# Replacements in a helical minibinder against a DUF4143 protein

The target is a DUF4143 domain-containing protein from Spirochaetota, and the sequence shown may be just one domain of it. Its binding site is a mostly helical surface where aromatic and aliphatic side chains lie among charged ones.

Target sequence: MRNALAGIQSIAPGTDEYGKAFEHFIYEELRAWLDYHRDDRPLTFWRTQDKKEVDFIVGDGIAIEVKAAELPQYRHLKGLIAIADEATFKHRILVCQAPEPRLSEGIEILPVKAFLEALWADTLIE

Starting binder, 65 residues: SAAEAMRARLAEYADELEALLEEVSSDPAGPDERRSLRAFLEIVLEMAEYFGFPELVARIRRMLA

Folding the sequences together gives this model.
């Protein structure tokens, strides 16, 4: 039986090598920033049993999800929406490949270029 | 400048990836690692294109050829 197969691409083993590399690149940039500033805040992640996830948590105040998508969908925000019930975050950010920054559901949706510019201008992580 | 800092960081990635790709090319048990390293290098290429570093773009394209 084929049930809600329209959503399987966003969940499943269909995570491609490019998407994993995109996430890894953002990880490396976050680690480089923390190391450069001698910042001891932990870089962790958040995942629940019902598969909500946030790729990166910086300390206890910044939550970052990464998606190699030009048009992020609501399903890509679910982890960042859910984590707001767990704690107060200064920033909840989706890093993606959209052409322009925008704000949705209290989440900063940033093109990767804008994210990197803000990170290395020392305006993203305080 | 912020542009020079970004170029330097991307060039460091390219240096590290070049060395790692050479290591895995001599290891017949590393085809999955090579694919992952090349995918990462494609991200670095896109950043170099996005930020406008043409000499670095040309270098990375040769590495991927």
């Amino acid at each position: 039986m084929r049930n809600a197969l329209a959503g399987i691409q966003s969940i499943a083993p269909g995570t491609d090598e490019y998407g994993k590399a995109f996430e890894h690149f953002i990880y490396e940039e976050l680690r480089a920033w923390l190391d450069y500033h001698r910042d001891d805040r932990p870089l962790t992640f958040w995942r629940t049993q019902d598969k909500k996830e946030v790729d990166f948590i910086v300390g206890d105040g910044i939550a970052i999800e990464v998606k190699a998508a030009e048009l992020p969908q609501y399903r890509h925000l679910k982890g960042l929406i859910a984590i707001a019930d767990e704690a107060t975050f200064k920033h909840r950010i989706l890093v993606c490949q959209a052409p322009e920054p925008r704000l949705s559901e209290g989440i900063e949706i940033l093109p990767v270029k804008a994210f990197l510019e803000a990170l290395w201008a020392d305006t993203l992580i305080e | 400048s912020a542009a020079e800092a970004m170029r330097a960081r991307l060039a460091e990635y390219a240096d590290e990836l070049e060395a790692l790709l050479e290591e895995v090319s001599s290891d017949p048990a590393g085809p999955d690692e090579r694919r992952s390293l090349r995918a990462f290098l494609e991200i670095v290429l896109e950043m170099a294109e996005y930020f406008g570093f043409p000499e670095l773009v040309a270098r990375i394209r040769r590495m991927l050829a």

All structures and outcomes here are computed predictions, and none is measured.

In the starting model, the binder's first helix sets Leu10 and Tyr13 against target Phe25 and Met6 against target Leu116, while its Arg9 pairs with target Glu29. Its second helix meets the target through Arg35, Ala39, Phe40, Ile43, Glu46, Met47, Tyr50 and Phe51. Each candidate is made from the running best, initially this design, and compared with it. Replacements are always in the binder.

## Candidate 1: p.Phe40Tyr

Under p.Phe40Tyr, predicted affinity for the target goes down. Phe40, in the second helix, rests on target His24, Phe25 and Glu28. Tyrosine trades Glu28 for target Leu5, Ile8 and Ala21, and binder Asp32 comes close to the like charge of target Glu17. That repulsion, or a hydroxyl in largely nonpolar surroundings, may outweigh the added packing.

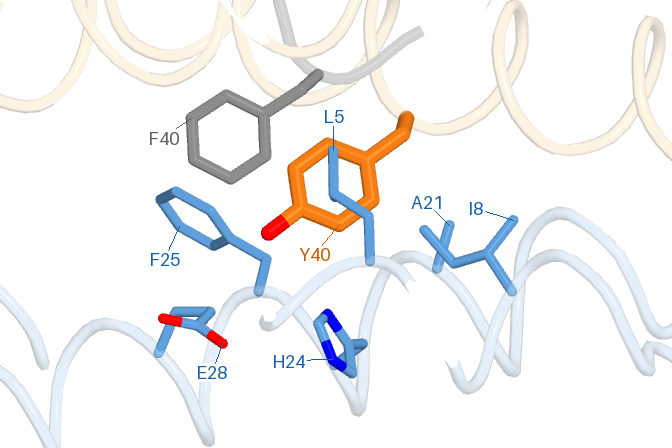
The p.Phe40Tyr replacement near target Leu5, Ile8, Ala21, His24, Phe25 and Glu28, with the old side chain gray, the new one orange and target residues blue. The close-ups each come from a single predicted structure, whose polar contacts are dashed; some don't hold up in repeat predictions, and the text doesn't count them.

## Candidate 2: p.Ala39Pro + p.Phe40Met + p.Tyr50Phe

Checked in silico, this combination looks like a large downgrade. The binder shifts, and position 39 moves from target Glu17 to Ile11 and Tyr18. Met40 keeps target His24 and Phe25 but exchanges Glu28 for Ala21, while Phe50 stays on target Lys113. Proline lacks the amide hydrogen that a helix needs, making it a suspect, although the three effects cannot be separated.

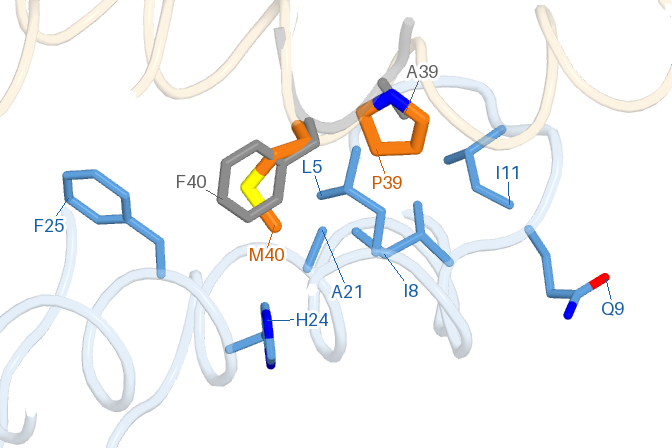
The p.Ala39Pro and p.Phe40Met replacements near target Ile11, Ala21, His24 and Phe25, with the old binder laid onto the new pose.

## Candidate 3: p.Ile43Tyr

With p.Ile43Tyr in place, the modelled binder appears to fall far short of the running best. Ile43 sits midway along the second helix, in a hydrophobic cradle of target Tyr18, Ala21, Phe22 and Phe25. With tyrosine, no reliable binding arrangement emerges. The cradle probably suits the size and shape of isoleucine and cannot take a long ring with a polar tip.

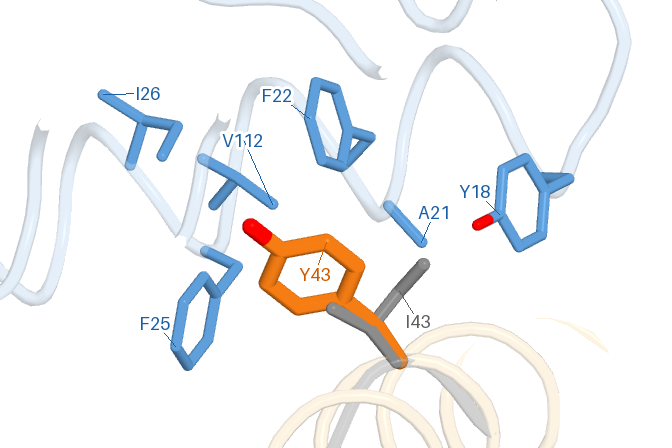
The p.Ile43Tyr variant laid onto the earlier pose, beside target Tyr18, Ala21, Phe22 and Phe25.

## Candidate 4: p.Arg9Leu

Under p.Arg9Leu, computed affinity drops sharply. From the first helix, Arg9 both forms a salt bridge with target Glu29 and lies against target Trp120. Leucine does neither and touches target Ala32. The binder moves, and its Ala2 and Met6 take up contact with the tryptophan. Such packing seems a poor substitute for a charged anchor.

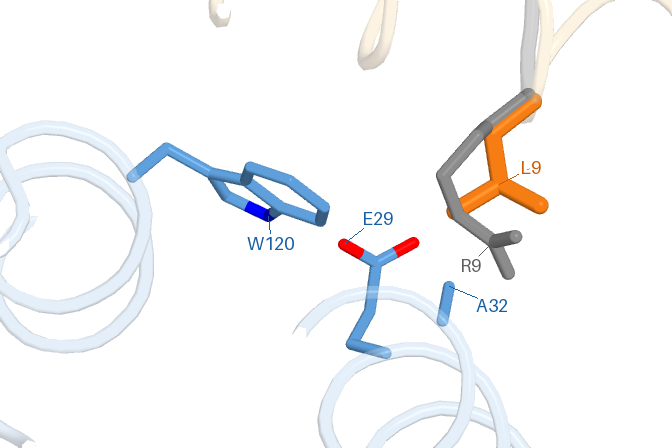
The p.Arg9Leu replacement near target Glu29, Ala32 and Trp120, with the old binder laid onto the new pose.

## Candidate 5: p.Arg9Val

In silico, p.Arg9Val looks like a downgrade, though a milder one than leucine. The salt bridge again disappears and the binder shifts, breaking the hydrogen bond from its Glu46 to target Tyr18. Valine touches target Ala32 but also keeps Trp120, which may soften the loss.

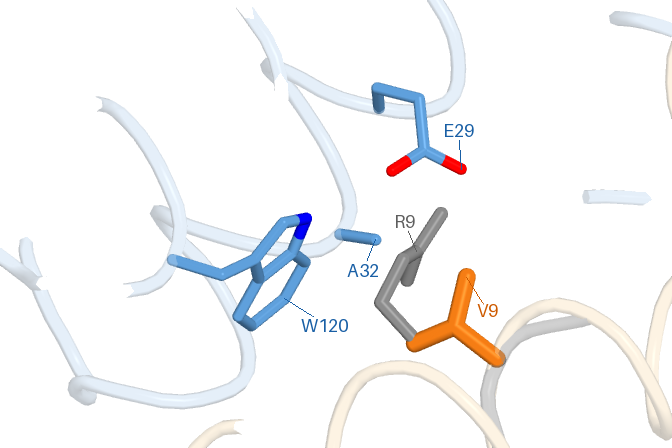
The p.Arg9Val replacement near target Glu29, Ala32 and Trp120, with the old binder laid onto the new pose.

## Candidate 6: p.Leu10Ala

Carrying p.Leu10Ala, the binder is predicted to roughly match the running best, which stays in place. Leu10 packs against target Phe25, whereas alanine has no lasting partner. As the binder shifts, its Tyr13 loses the hydrogen bond to target Glu29, while its Ala2 and Met6 gain target Trp120 and its Ala5 gains target Tyr36. The gains may offset the losses, leaving this leucine dispensable.

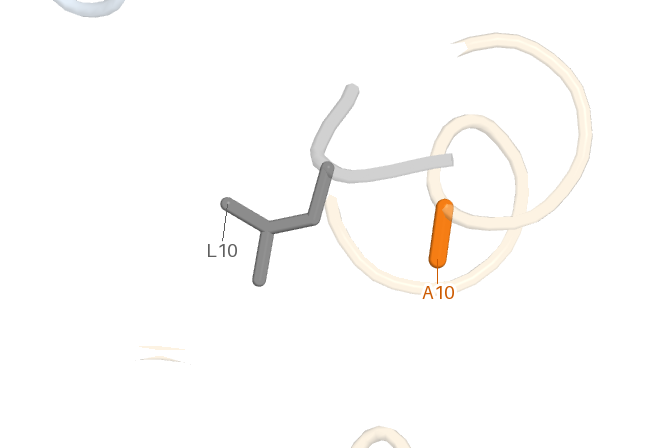
The p.Leu10Ala replacement, with the old binder laid onto the new pose and no target residue near enough to be drawn.

## Candidate 7: p.Phe40Trp

Under p.Phe40Trp, affinity is expected to fall steeply. The indole keeps target His24 and Glu28 and reaches Leu5, but gives up the contact that phenylalanine makes with target Phe25. Tyrosine retains that contact and costs less, which suggests that extra bulk here spoils the fit against the target's aromatic ring.

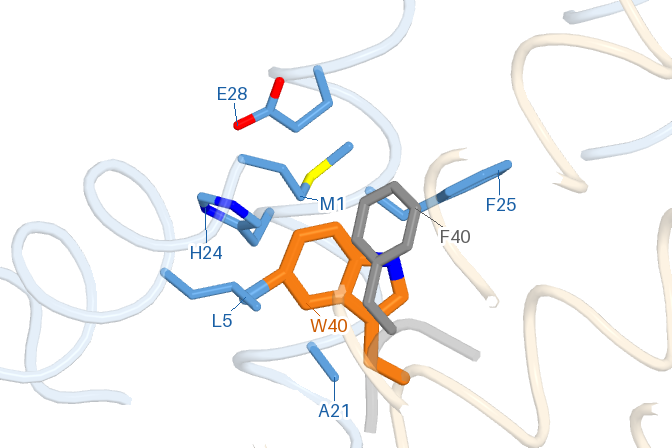
The p.Phe40Trp replacement near target Leu5, His24, Phe25 and Glu28.

## Candidate 8: p.Arg9Lys

Assessed computationally, p.Arg9Lys looks like a major step down. Despite its positive charge, lysine holds neither target Glu29 nor Trp120, and settles on target Ala32 as the binder shifts. Charge alone appears insufficient. Arginine's greater reach and flat guanidinium group may be what lets it serve a carboxylate and an indole together.

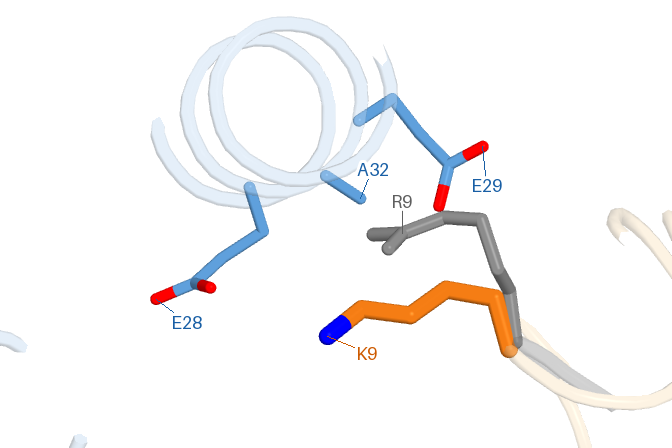
The p.Arg9Lys replacement near target Glu28, Glu29 and Ala32, with the old binder laid onto the new pose.

## Candidate 9: p.Arg9Lys + p.Arg35Met + p.Ile43Leu

With these three in place, the binder is predicted to underperform the running best by a wide margin. It has no dependable placement on the target. The replacements remove the arginines that pair with target Glu29 and Glu17 and alter the branching in the hydrophobic cradle. Since p.Arg9Lys is very costly alone, little can be inferred about the other two.

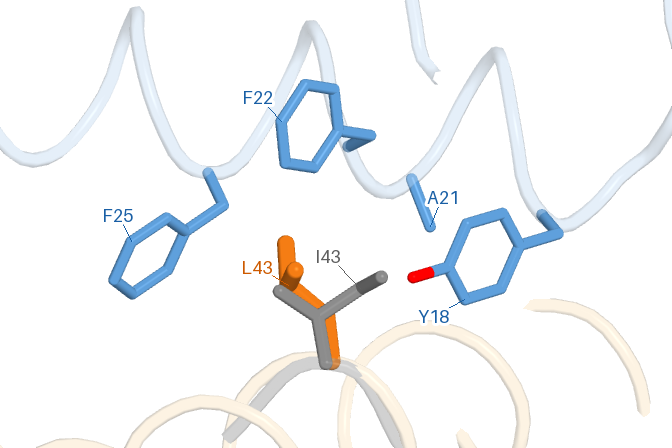
The p.Ile43Leu replacement near target Tyr18, Ala21, Phe22 and Phe25, with the variant laid onto the earlier pose.

## Candidate 10: p.Phe40Tyr + p.Ile43Pro + p.Glu46Lys

Under this combination, modelled affinity declines greatly. Tyr40 lies on target Leu5, Ile8, Ala21 and His24, away from Phe25. Pro43 keeps most of the cradle but loses target Tyr18. Lys46 only grazes target Tyr18 and Gln97, without glutamate's hydrogen bond. The loss exceeds that of p.Phe40Tyr alone, so one or both of the other replacements probably contribute, perhaps through proline straining the helix.

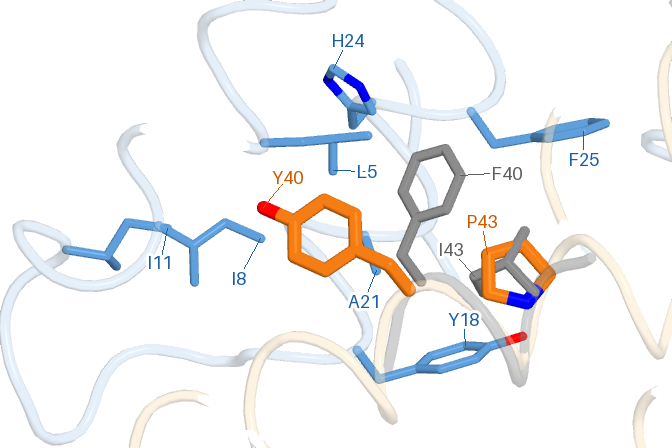
The p.Phe40Tyr and p.Ile43Pro replacements near target Leu5, Ile8, Tyr18, Ala21, His24 and Phe25, with the old binder laid onto the new pose.

## Candidate 11: p.Arg9Tyr

Checked in silico, p.Arg9Tyr looks like a severe downgrade. The model cannot place the binder with confidence, so there are no new contacts to interpret. An aromatic ring could in principle stack on target Trp120, but like the other substitutes for Arg9, it presumably fails to replace the pairing with target Glu29.

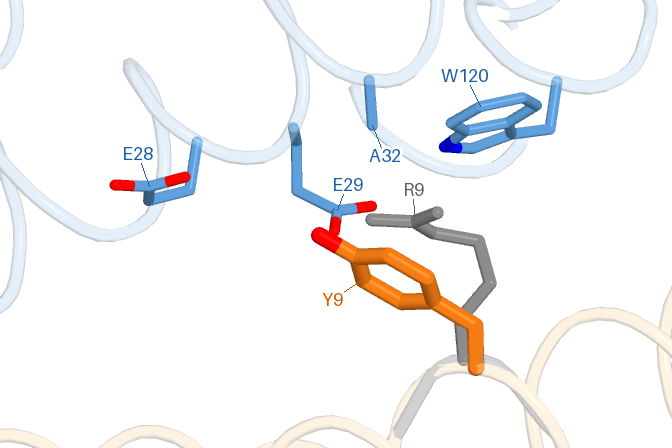
The p.Arg9Tyr variant laid onto the earlier pose, beside target Glu28, Glu29, Ala32 and Trp120.

## Candidate 12: p.Tyr13Phe + p.Tyr50Gln + p.Phe51His

With this trio in place, the computed binder appears to trail the running best badly. Its position on the target becomes uncertain. Phe13 lacks the hydroxyl that bonds to target Glu29, Gln50 removes a ring from target Lys113, and His51 brings polarity where phenylalanine covers target Lys113, Leu116 and Glu117. None of the three can be singled out from this result.

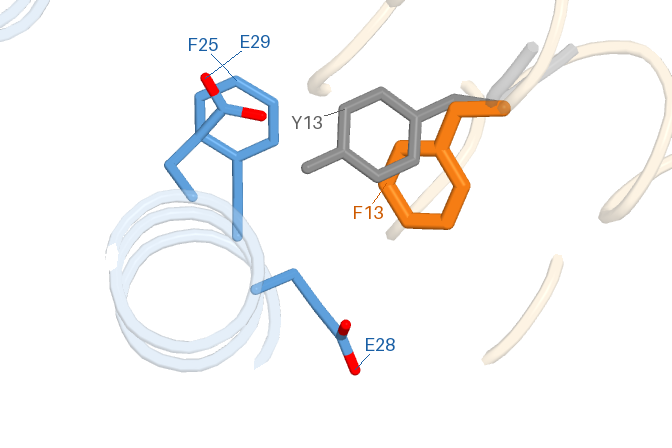
The p.Tyr13Phe replacement near target Phe25, Glu28 and Glu29, with the variant laid onto the earlier pose.

## Candidate 13: p.Ile43Lys

Under p.Ile43Lys, predicted affinity falls a long way. Again no trustworthy complex forms. Lysine would carry a charge into the cradle that isoleucine fills, where target Tyr18, Ala21, Phe22 and Phe25 offer no counter-charge. Taken with the tyrosine result, this suggests a need for a compact, nonpolar side chain.

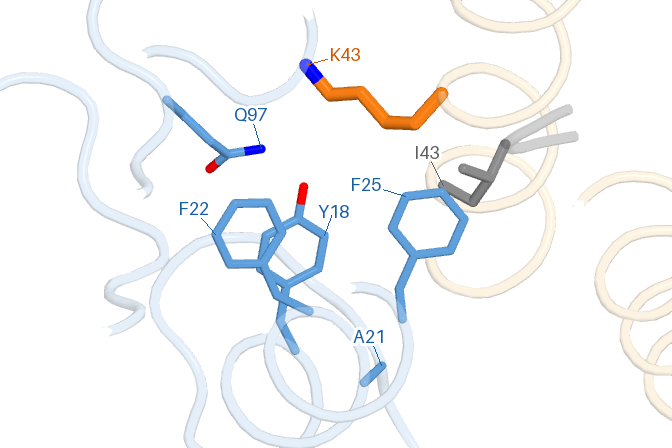
The p.Ile43Lys replacement near target Tyr18, Ala21, Phe22, Phe25 and Gln97.

## Candidate 14: p.Ser25Ala + p.Glu42Arg + p.Tyr50Gln

In silico, this combination looks like an upgrade, and it becomes the running best. Binder position 25, in the first helix, has no steady partner before or after. Arg42 brushes target Ile11 and Tyr18, where glutamate made no lasting contact, and Gln50 exchanges tyrosine's packing on target Lys113 for glancing contact with it and Val112. Binder Leu20 gains target Arg2, while binder Arg35 leaves target Glu17 for Gln9 and Ser10.

These contacts do not readily explain the gain. Alanine may steady the helix, or Arg42 may ease repulsion from target Glu17, but neither is tested alone.

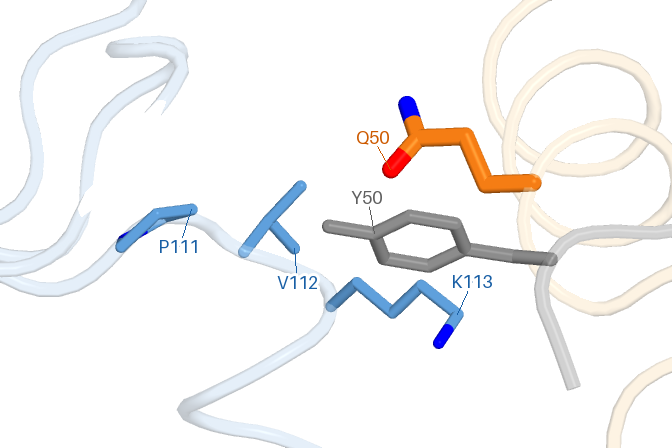
The p.Tyr50Gln replacement near target Pro111, Val112 and Lys113.

## Candidate 15: p.Glu46Tyr

With p.Glu46Tyr added, the binder is predicted to outbind the running best, and the replacement is carried forward. Glu46, in the second helix, hydrogen-bonds to target Tyr18, whereas tyrosine packs on target Gln97 and Val112. Binder Arg35 recovers its salt bridge with target Glu17, though the contacts just gained with target Arg2, Gln9 and Ser10 lapse. Covering the valine with a ring may be worth more than the old hydrogen bond, and the restored ion pair may help.

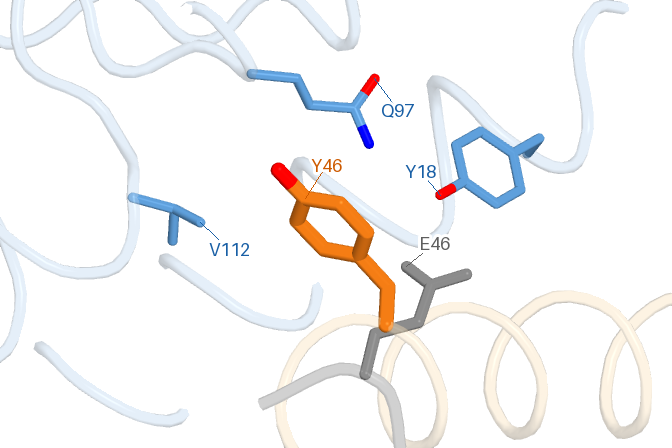
The p.Glu46Tyr replacement near target Tyr18, Gln97 and Val112.

## Candidate 16: p.Ala5Lys + p.Pro31Arg + p.Met47Val

Under these replacements, computed affinity goes up, and all three are kept. Lys5, in the first helix, reaches target Trp120, which alanine does not hold in the preceding design. Binder Ala2 also gains the tryptophan, and binder Arg9 packs closer to target Glu29. Position 31 stays clear of the target, while Val47 keeps methionine's contacts with target Phe25 and Val112 but loses Phe22. Fuller coverage of the tryptophan is a plausible cause, though no single replacement can be credited.

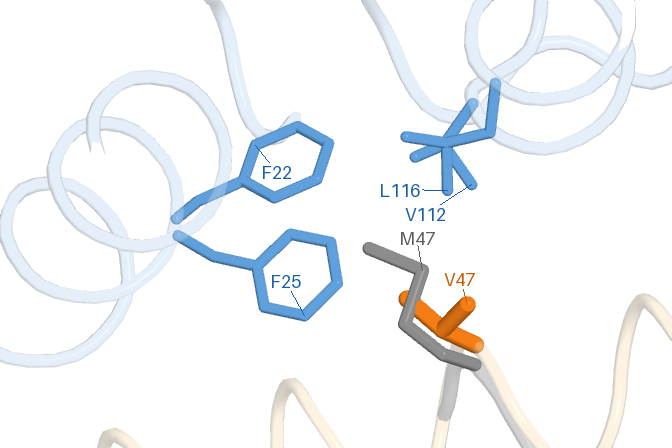
The p.Met47Val replacement near target Phe22, Phe25, Val112 and Leu116.

## The final design

Candidate 16 is the overall best, with a confidently modelled interface and predicted binding far better than that of the start. It carries p.Ala5Lys + p.Ser25Ala + p.Pro31Arg + p.Glu42Arg + p.Glu46Tyr + p.Met47Val + p.Tyr50Gln.

Final sequence: SAAEKMRARLAEYADELEALLEEVASDPAGRDERRSLRAFLRIVLYVAEQFGFPELVARIRRMLA

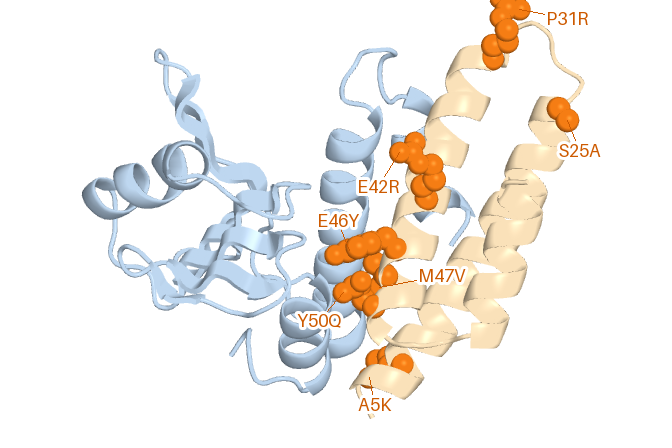
The whole final complex, with the target pale blue, the binder pale orange and side chains that differ from the start shown as orange spheres.

## What this target wants from a binder

The predictions favor a nonpolar core around target Phe25, with binder Ile43 in the cradle, Phe40 beside it and an aliphatic residue at position 47. They favor arginine at binder position 9, spanning target Glu29 and Trp120, and tyrosine at position 46, over target Gln97 and Val112.

The best model also retains binder Tyr13 bonded to target Glu29, Arg35 paired with target Glu17 and Phe51 on target Leu116, and adds Lys5 on target Trp120. The individual worth of these is untested. Binder positions 10 and 50 appear more forgiving.

The predictions discourage larger rings at binder position 40, bulk or charge at position 43, and every substitute tried for Arg9, even lysine. Proline within the second helix's contact face also looks risky, although it appears only alongside other replacements.